Scientist: A loop methionine stands out at this site on the target, a thioesterase domain-containing protein from Actinomycetes.

The target sequence is: MAEDGVYEPVQVHFDDLDAMGLLHNSRYALLVERAIGAYWQRLGWSADPGRSAFKDVLLAVREFKVTYHAPIMEAGEPVVHFWMERMGRTSGVYGFRVLSADRSVVHADGYRVNVNLDPATLRPAPFSAELRTAAEPLLRAPLPC

The starting 67-residue minibinder is: GIKDILRAALREQNFEATEEDVQELADIADYSLASNMPGVDFTYEELAEILQHFVKNWVARERALRQ

This is the structural model for those sequences.
Amino acid sequence: MAEDGVYEPVQVHFDDLDAMGLLHNSRYALLVERAIGAYWQRLGWSADPGRSAFKDVLLAVREFKVTYHAPIMEAGEPVVHFWMERMGRTSGVYGFRVLSADRSVVHADGYRVNVNLDPATLRPAPFSAELRTAAEPLLRAPLPC
Amino acid sequence: GIKDILRAALREQNFEATEEDVQELADIADYSLASNMPGVDFTYEELAEILQHFVKNWVARERALRQ
Repeated sequence: MAEDGVYEPVQVHFDDLDAMGLLHNSRYALLVERAIGAYWQRLGWSADPGRSAFKDVLLAVREFKVTYHAPIMEAGEPVVHFWMERMGRTSGVYGFRVLSADRSVVHADGYRVNVNLDPATLRPAPFSAELRTAAEPLLRAPLPC
Repeated sequence: GIKDILRAALREQNFEATEEDVQELADIADYSLASNMPGVDFTYEELAEILQHFVKNWVARERALRQ
């Protein structure tokens, strides 16, 4: 039973591993992106404005920080644990941890900053009311990382 | 250091490794750890565990290739 945030399984395939059998450092960002993406897709988000439950279709990554602690050394289903630290007018900050499948090992942690952009101007635009409401469960007091 | 751990792991796998094999393994491990775990200070035990896992998989692949 999760106390804070979302715990989302993600896939690591054998070909994601380097010659030593470690997950390449760049793949951690993809795991986090896919986990957050899966959450929003379940709520109806789509990049296609005609099909999305949200008007917010261009959510750019402004900043991504990851600190590595222990290597992922096998294919499988690690877990991305994420929550929102805060949500401003045009940007939001996720905190995250990348955990082993049984959640006993913290492989990495960090934060990710998204900015909502107007697709016509590419300038920051306010989050929609629908997205703000859907994000509220993520904003509850996450465990410190 | 790292080569001593690699040699011990190769012995545990009953694999007769040349010094060229040990050097190749050390080069792969040095590059991978620096690239993927920057700034992590592993204990000896943690590093040995990682390298033992690596050697086991490498030996399995080498044996398959030589068949």

How do they meet?

Colleague: That methionine, target M20, lies against binder helices 2 and 3, while the loop between them reaches target Y68 through P71. All structures and binding outcomes here are computed, not measured.

Scientist: What does the binder candidate N36->D + M37->Q + I50->L + F54->W do?

Colleague: N36 hydrogen-bonds to target D18 and N25, and M37 touches target Y68, A70 and P71. I50 meets target P71 and M73, and F54 target M20. Predicted affinity decreases, so the start remains the working design. No reliable pose emerges, though an aspartate near target D18 may be repelled.

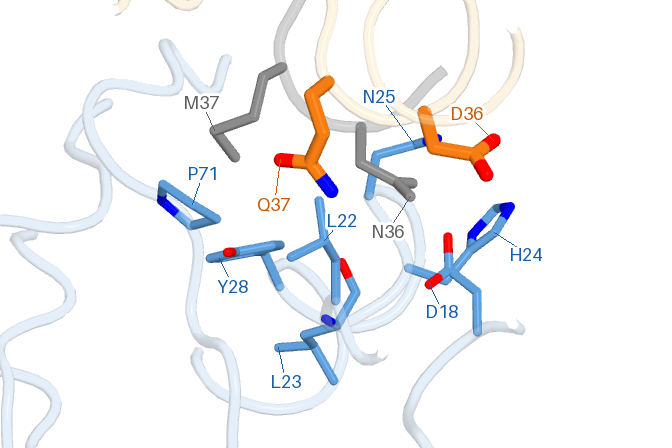
N36->D + M37->Q overlaid on the earlier pose near target D18, N25 and P71, with old side chains gray, new ones orange and target residues blue. Throughout, dashed lines are the polar contacts of just the one model drawn; the text counts only contacts that most of the models share.

Scientist: And A29->S + S35->N, in helix 2?

Colleague: A29 touches target M20, and the backbone of S35 hydrogen-bonds to target N25. This is expected to be a stronger binder and becomes the working design. Both contacts persist, so they don't explain the gain.

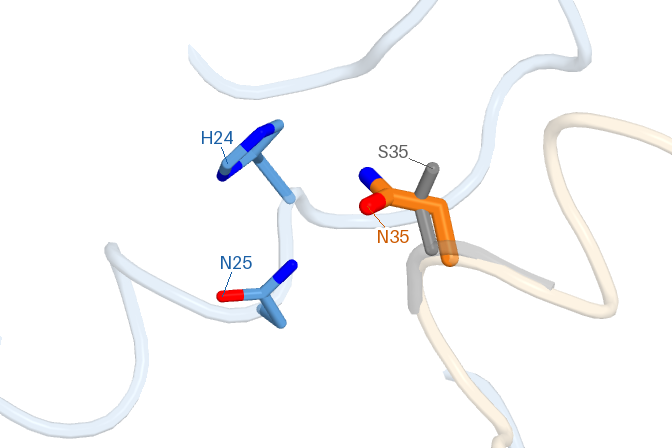
S35->N beside target H24 and N25.

Scientist: What about S32->N + F42->L + R61->P?

Colleague: S32 hydrogen-bonds to target D18 and touches M20, F42 rests on target P71, and R61 grazes target A19. Predicted affinity decreases sharply, and the placement is uncertain. Asparagine may crowd serine's space, or proline may disrupt helix 3.

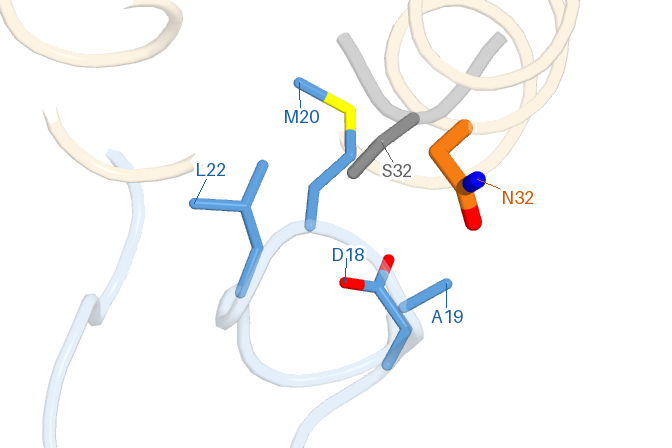
S32->N near target D18 and M20.

Scientist: How does S29->A + L51->F + H53->E + F54->M fare?

Colleague: S29 and F54 contact target M20, which L51 only brushes, and H53 hydrogen-bonds to the backbone of target M73. The candidate is expected to be a much weaker binder. There is no dependable pose, but losing the histidine's bond is a plausible cause.

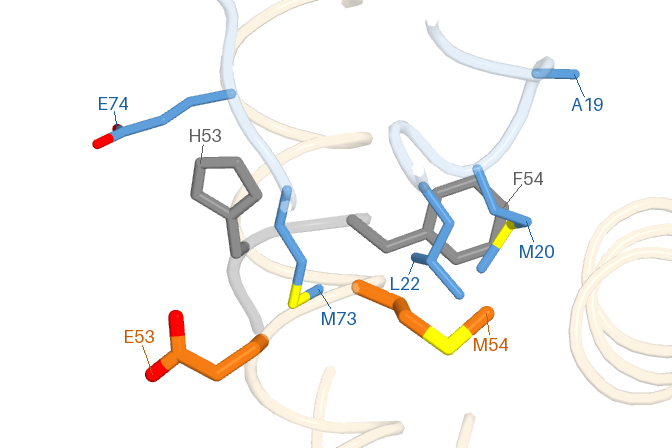
F54->M + H53->E near target M20, M73 and E74.

Scientist: What happens with I28->L + N36->A?

Colleague: I28 lies against target A19 and M20, while N36 bonds to target D18 and N25 and touches H24. Predicted affinity decreases, with no clear binding geometry. Alanine's side chain cannot hydrogen-bond, and presumably nothing here makes up for that.

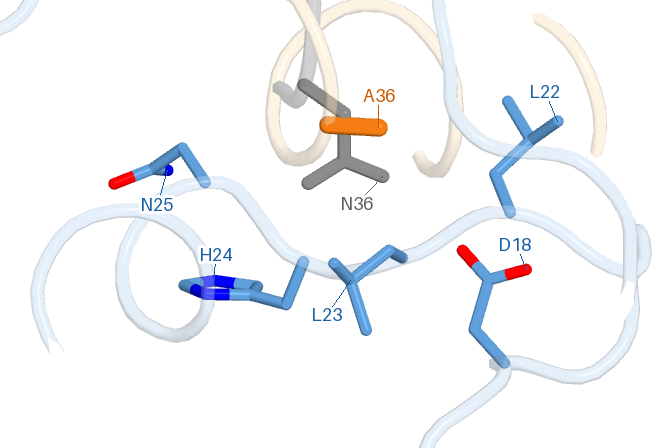
N36->A near target D18, H24 and N25.

Scientist: And I28->W + I50->F?

Colleague: I28 contacts target A19 and M20, and I50, in helix 3, target P71 and M73. A far weaker binder is expected. It cannot be placed reliably, perhaps because one or both rings are too bulky.

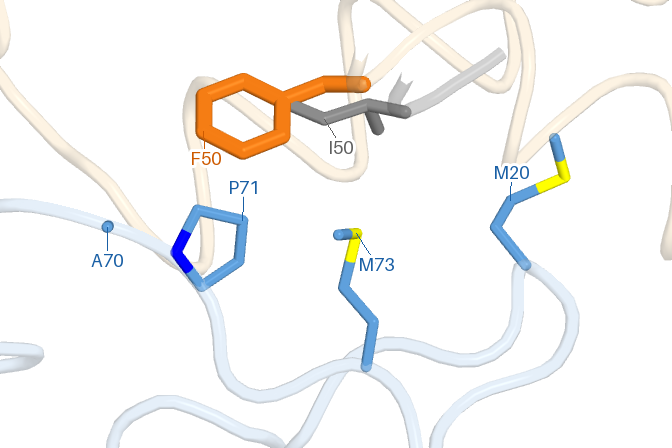
I50->F beside target P71 and M73.

Scientist: What about L25->V + I28->L + N36->A + F54->M?

Colleague: L25 has no lasting target contact, I28 and F54 touch target M20, and N36 bonds to target D18 and N25. Predicted affinity increases, and these edits join the working design.

L28 and M54 meet target M20, with V25 just reaching it. Target L22 now contacts binder L33, A36 and M54, while N35 adds contact with target H24 and a backbone-to-backbone bond with N25. Binder S29 and L33 leave target M20, and V40 leaves target H69.

Since I28->L + N36->A alone lowers predicted affinity, the difference lies with L25->V, F54->M or both. Flexible methionine may complete a nonpolar patch around target L22 that repays the lost hydrogen bonds.

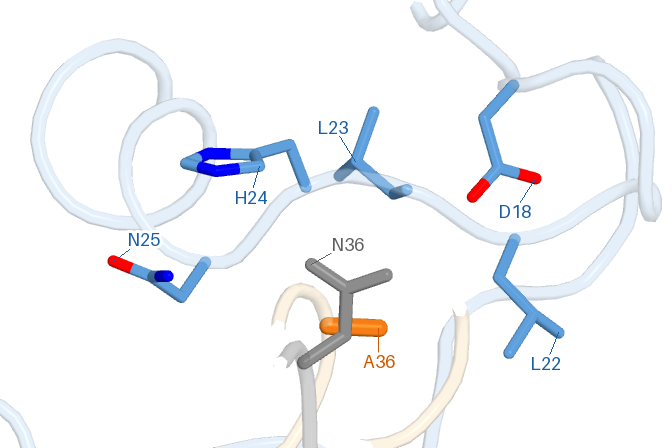
N36->A near target D18, L22 and N25.

Scientist: What does Y31->E do?

Colleague: Y31, in helix 2, makes no consistent target contact. The result is expected to be a stronger binder, so E31 is carried forward. Glutamate also stays off the target, and L33 loosens from target L22, so the contacts offer no explanation. A charged residue may simply suit this position.

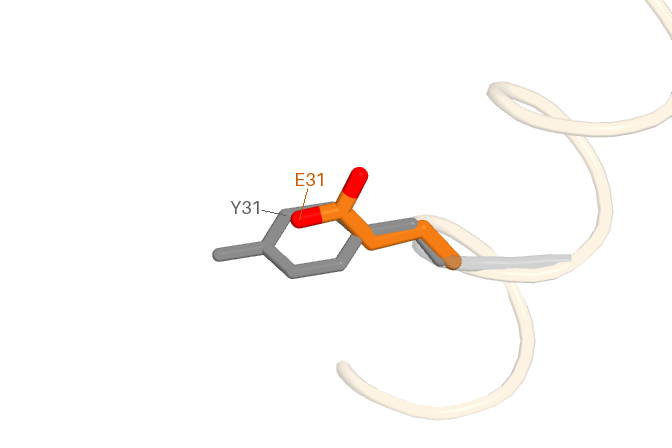
Y31->E, with no target residue close enough to draw.

Scientist: And I2->M?

Colleague: I2 sits in helix 1, off the interface. Predicted affinity is essentially unchanged, and the working design keeps isoleucine. Methionine doesn't engage the target either, although L33 regains contact with target L22.

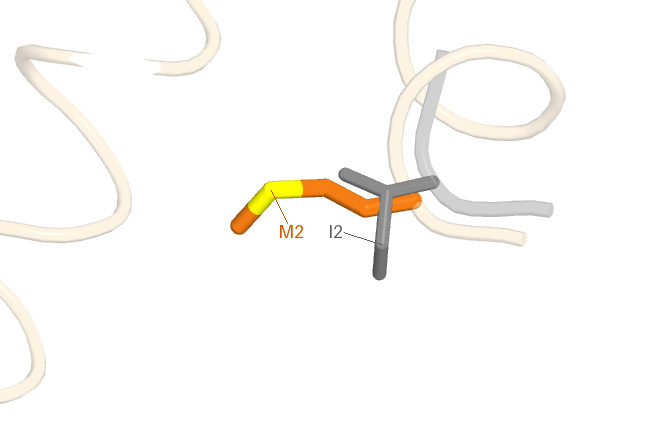
I2->M, with no target residue nearby.

Scientist: How about P38->F, in the binder's loop?

Colleague: P38 nestles against target N25 and Y68. Predicted affinity decreases greatly. Phenylalanine keeps target N25 but loses Y68, and neighbouring M37 trades target Y28 for H69. Proline's compact, rigid ring probably shapes the loop to fit this surface.

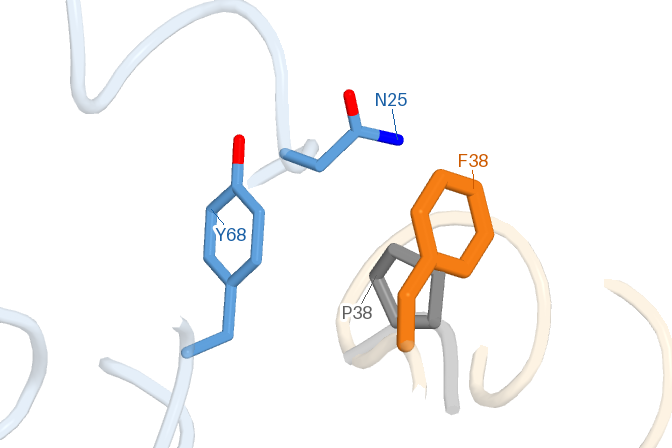
P38->F beside target N25 and Y68.

Scientist: What comes of L28->F + H53->A + W58->I?

Colleague: L28 and W58 touch target M20, and H53 bonds to the backbone of target G21 and M73. This one is expected to be a much weaker binder. F28 and I58 still reach target M20, and A53 touches target M73, but the histidine's bonds are gone. Binder N57 swaps packing against target M20 for a bond to its backbone, and L33 meets target L22. Losing histidine is a likely cost, though the reshaping around M20 could contribute.

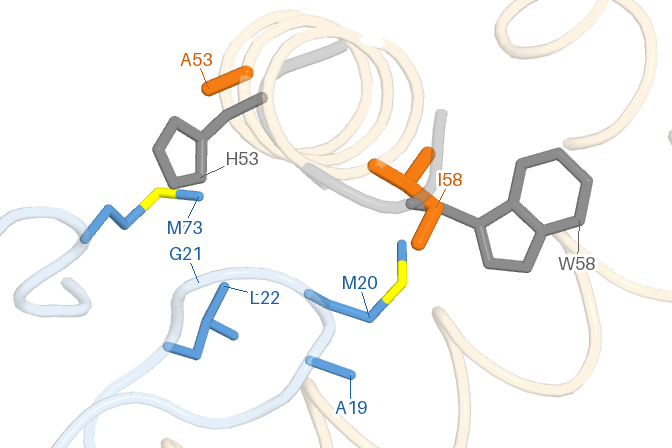
H53->A + W58->I near target M20, G21 and M73.

Scientist: And I5->M?

Colleague: I5, in helix 1, has no stable target partner. Predicted affinity holds about level, and the edit is not kept. Methionine finds no partner either.

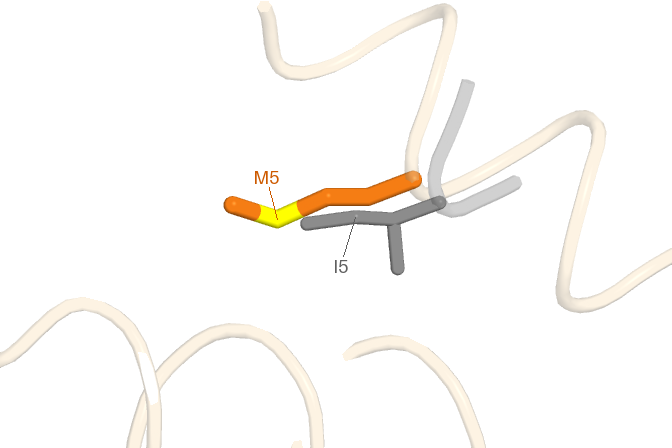
I5->M, with no target residue in view.

Scientist: What about L33->E + F42->M + M54->F?

Colleague: L33 skims target L22, F42 lies on target P71, and M54 spans target M20 and L22. Predicted affinity decreases steeply, leaving no trustworthy pose. A charge beside the nonpolar L22, or poorer packing from either other edit, could be responsible.

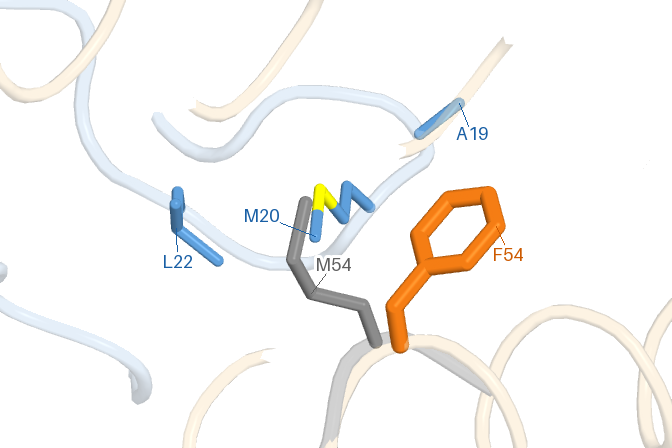
M54->F near target A19, M20 and L22.

Scientist: How does S32->Y + P38->L + H53->Q compare?

Colleague: S32 bonds to target D18, P38 touches target N25 and Y68, and H53 bonds to target G21 and M73. A much weaker binder is expected, and its position is unresolved. Tyrosine may not fit where serine does, but the edits' effects cannot be separated.

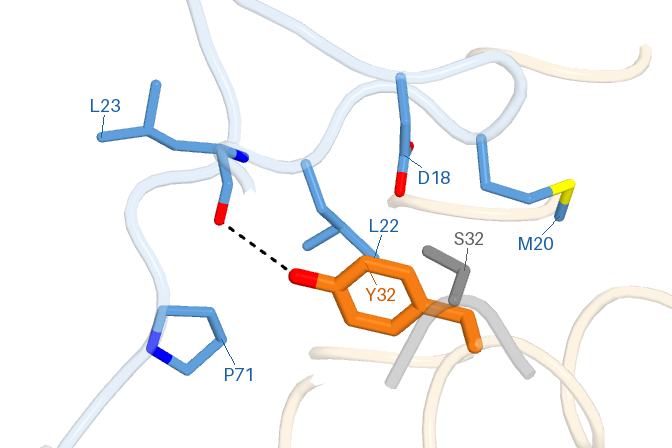
S32->Y near target D18, M20 and L22.

Scientist: And D4->A + L33->I?

Colleague: D4 is off the interface in helix 1, and L33 only grazes target L22. Predicted affinity hardly moves, so the working design stands. A4 stays clear of the target and I33 still brushes L22, suggesting room for a similar nonpolar residue there.

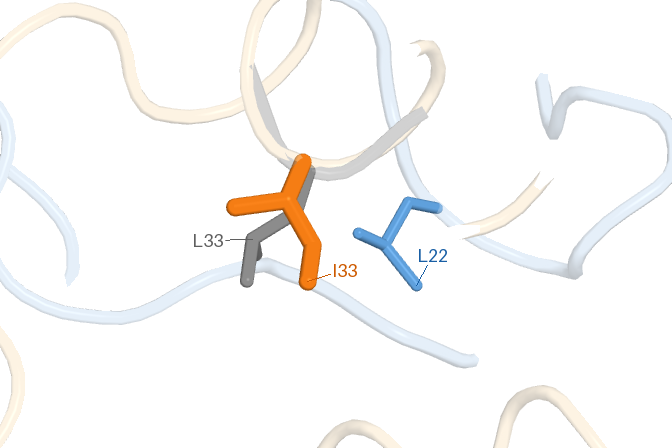
L33->I beside target L22.

Scientist: What does E49->P + Q52->R + A60->P do?

Colleague: These helix 3 residues have no persistent target contacts. Predicted affinity increases, making this the working design. The replacements also stay off the target, but H53 now rests against target G21 too. Prolines often bend or break helices, so a subtle repositioning is possible, but no single edit can take the credit.

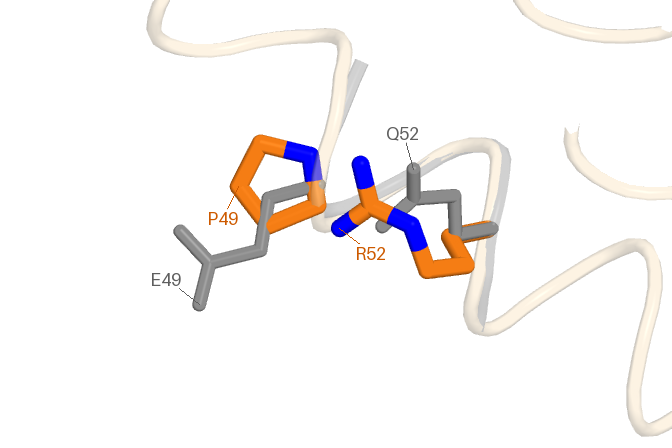
E49->P + Q52->R, with no target residue close by.

Scientist: And L28->F + N35->E + V40->I?

Colleague: L28 touches target M20, N35 meets target H24 and bonds through its backbone to N25, and V40 touches target Y68. There is a large decrease in predicted affinity. Yet those contacts survive, E35 adds a hydrogen bond to target H24, and I40 also reaches target H69, so the contacts don't account for it. Both candidates containing L28->F fare poorly, which hints that a ring fits badly there.

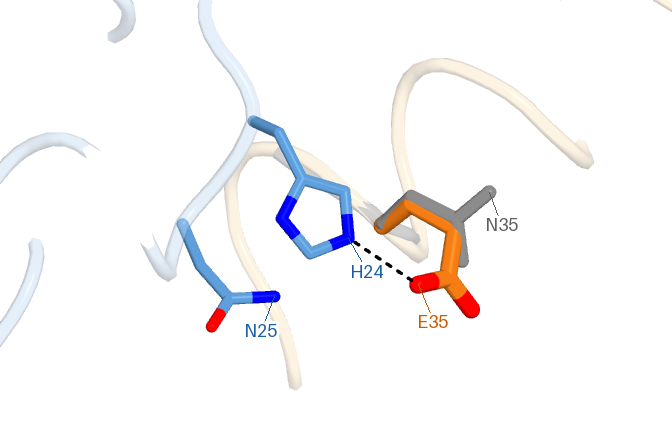
N35->E beside target H24 and N25.

Scientist: Which design comes out best overall?

Colleague: The working design, which carries L25->V + I28->L + A29->S + Y31->E + S35->N + N36->A + E49->P + Q52->R + F54->M + A60->P. It is expected to be a far stronger binder than the start, and its interface is predicted with confidence.

Its sequence is: GIKDILRAALREQNFEATEEDVQEVADLSDESLANAMPGVDFTYEELAPILRHMVKNWVPRERALRQ

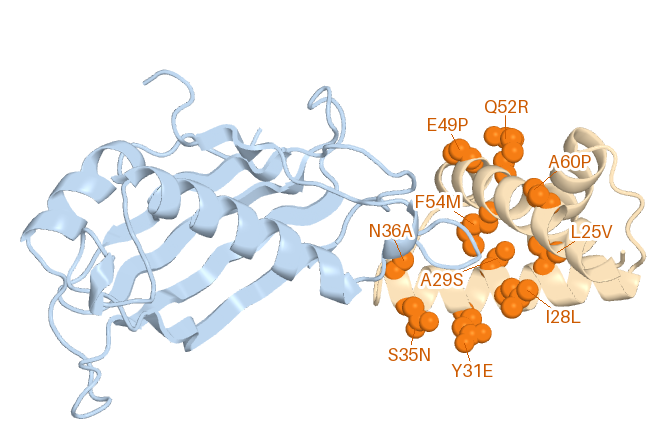
The whole final complex, with the target pale blue, the binder pale orange and side chains that differ from the start as orange spheres.

Scientist: So what does this target want from a binder?

Colleague: The predictions favor a largely nonpolar cradle for target M20, formed by binder L28, M54 and W58 with N57 alongside, and extended to target L22 by M54 and a small A36. That alanine is favored only in the company of V25 and M54. They also favor a small polar S32 for target D18, histidine at 53 for the backbone of target G21 and M73, and backbone bonds from position 35 to target N25.

In the binder's loop, the clearest preference is proline at 38, against target N25 and Y68. Nonpolar M37, V40 and F42, with I50 from helix 3, cover target Y68, P71 and M73.

The predictions disfavor phenylalanine at binder position 38. Less certainly, because those edits come in groups, they disfavor aromatic rings at 28 or 50, larger residues at 32, a negative charge at 33, and replacing F42 or H53.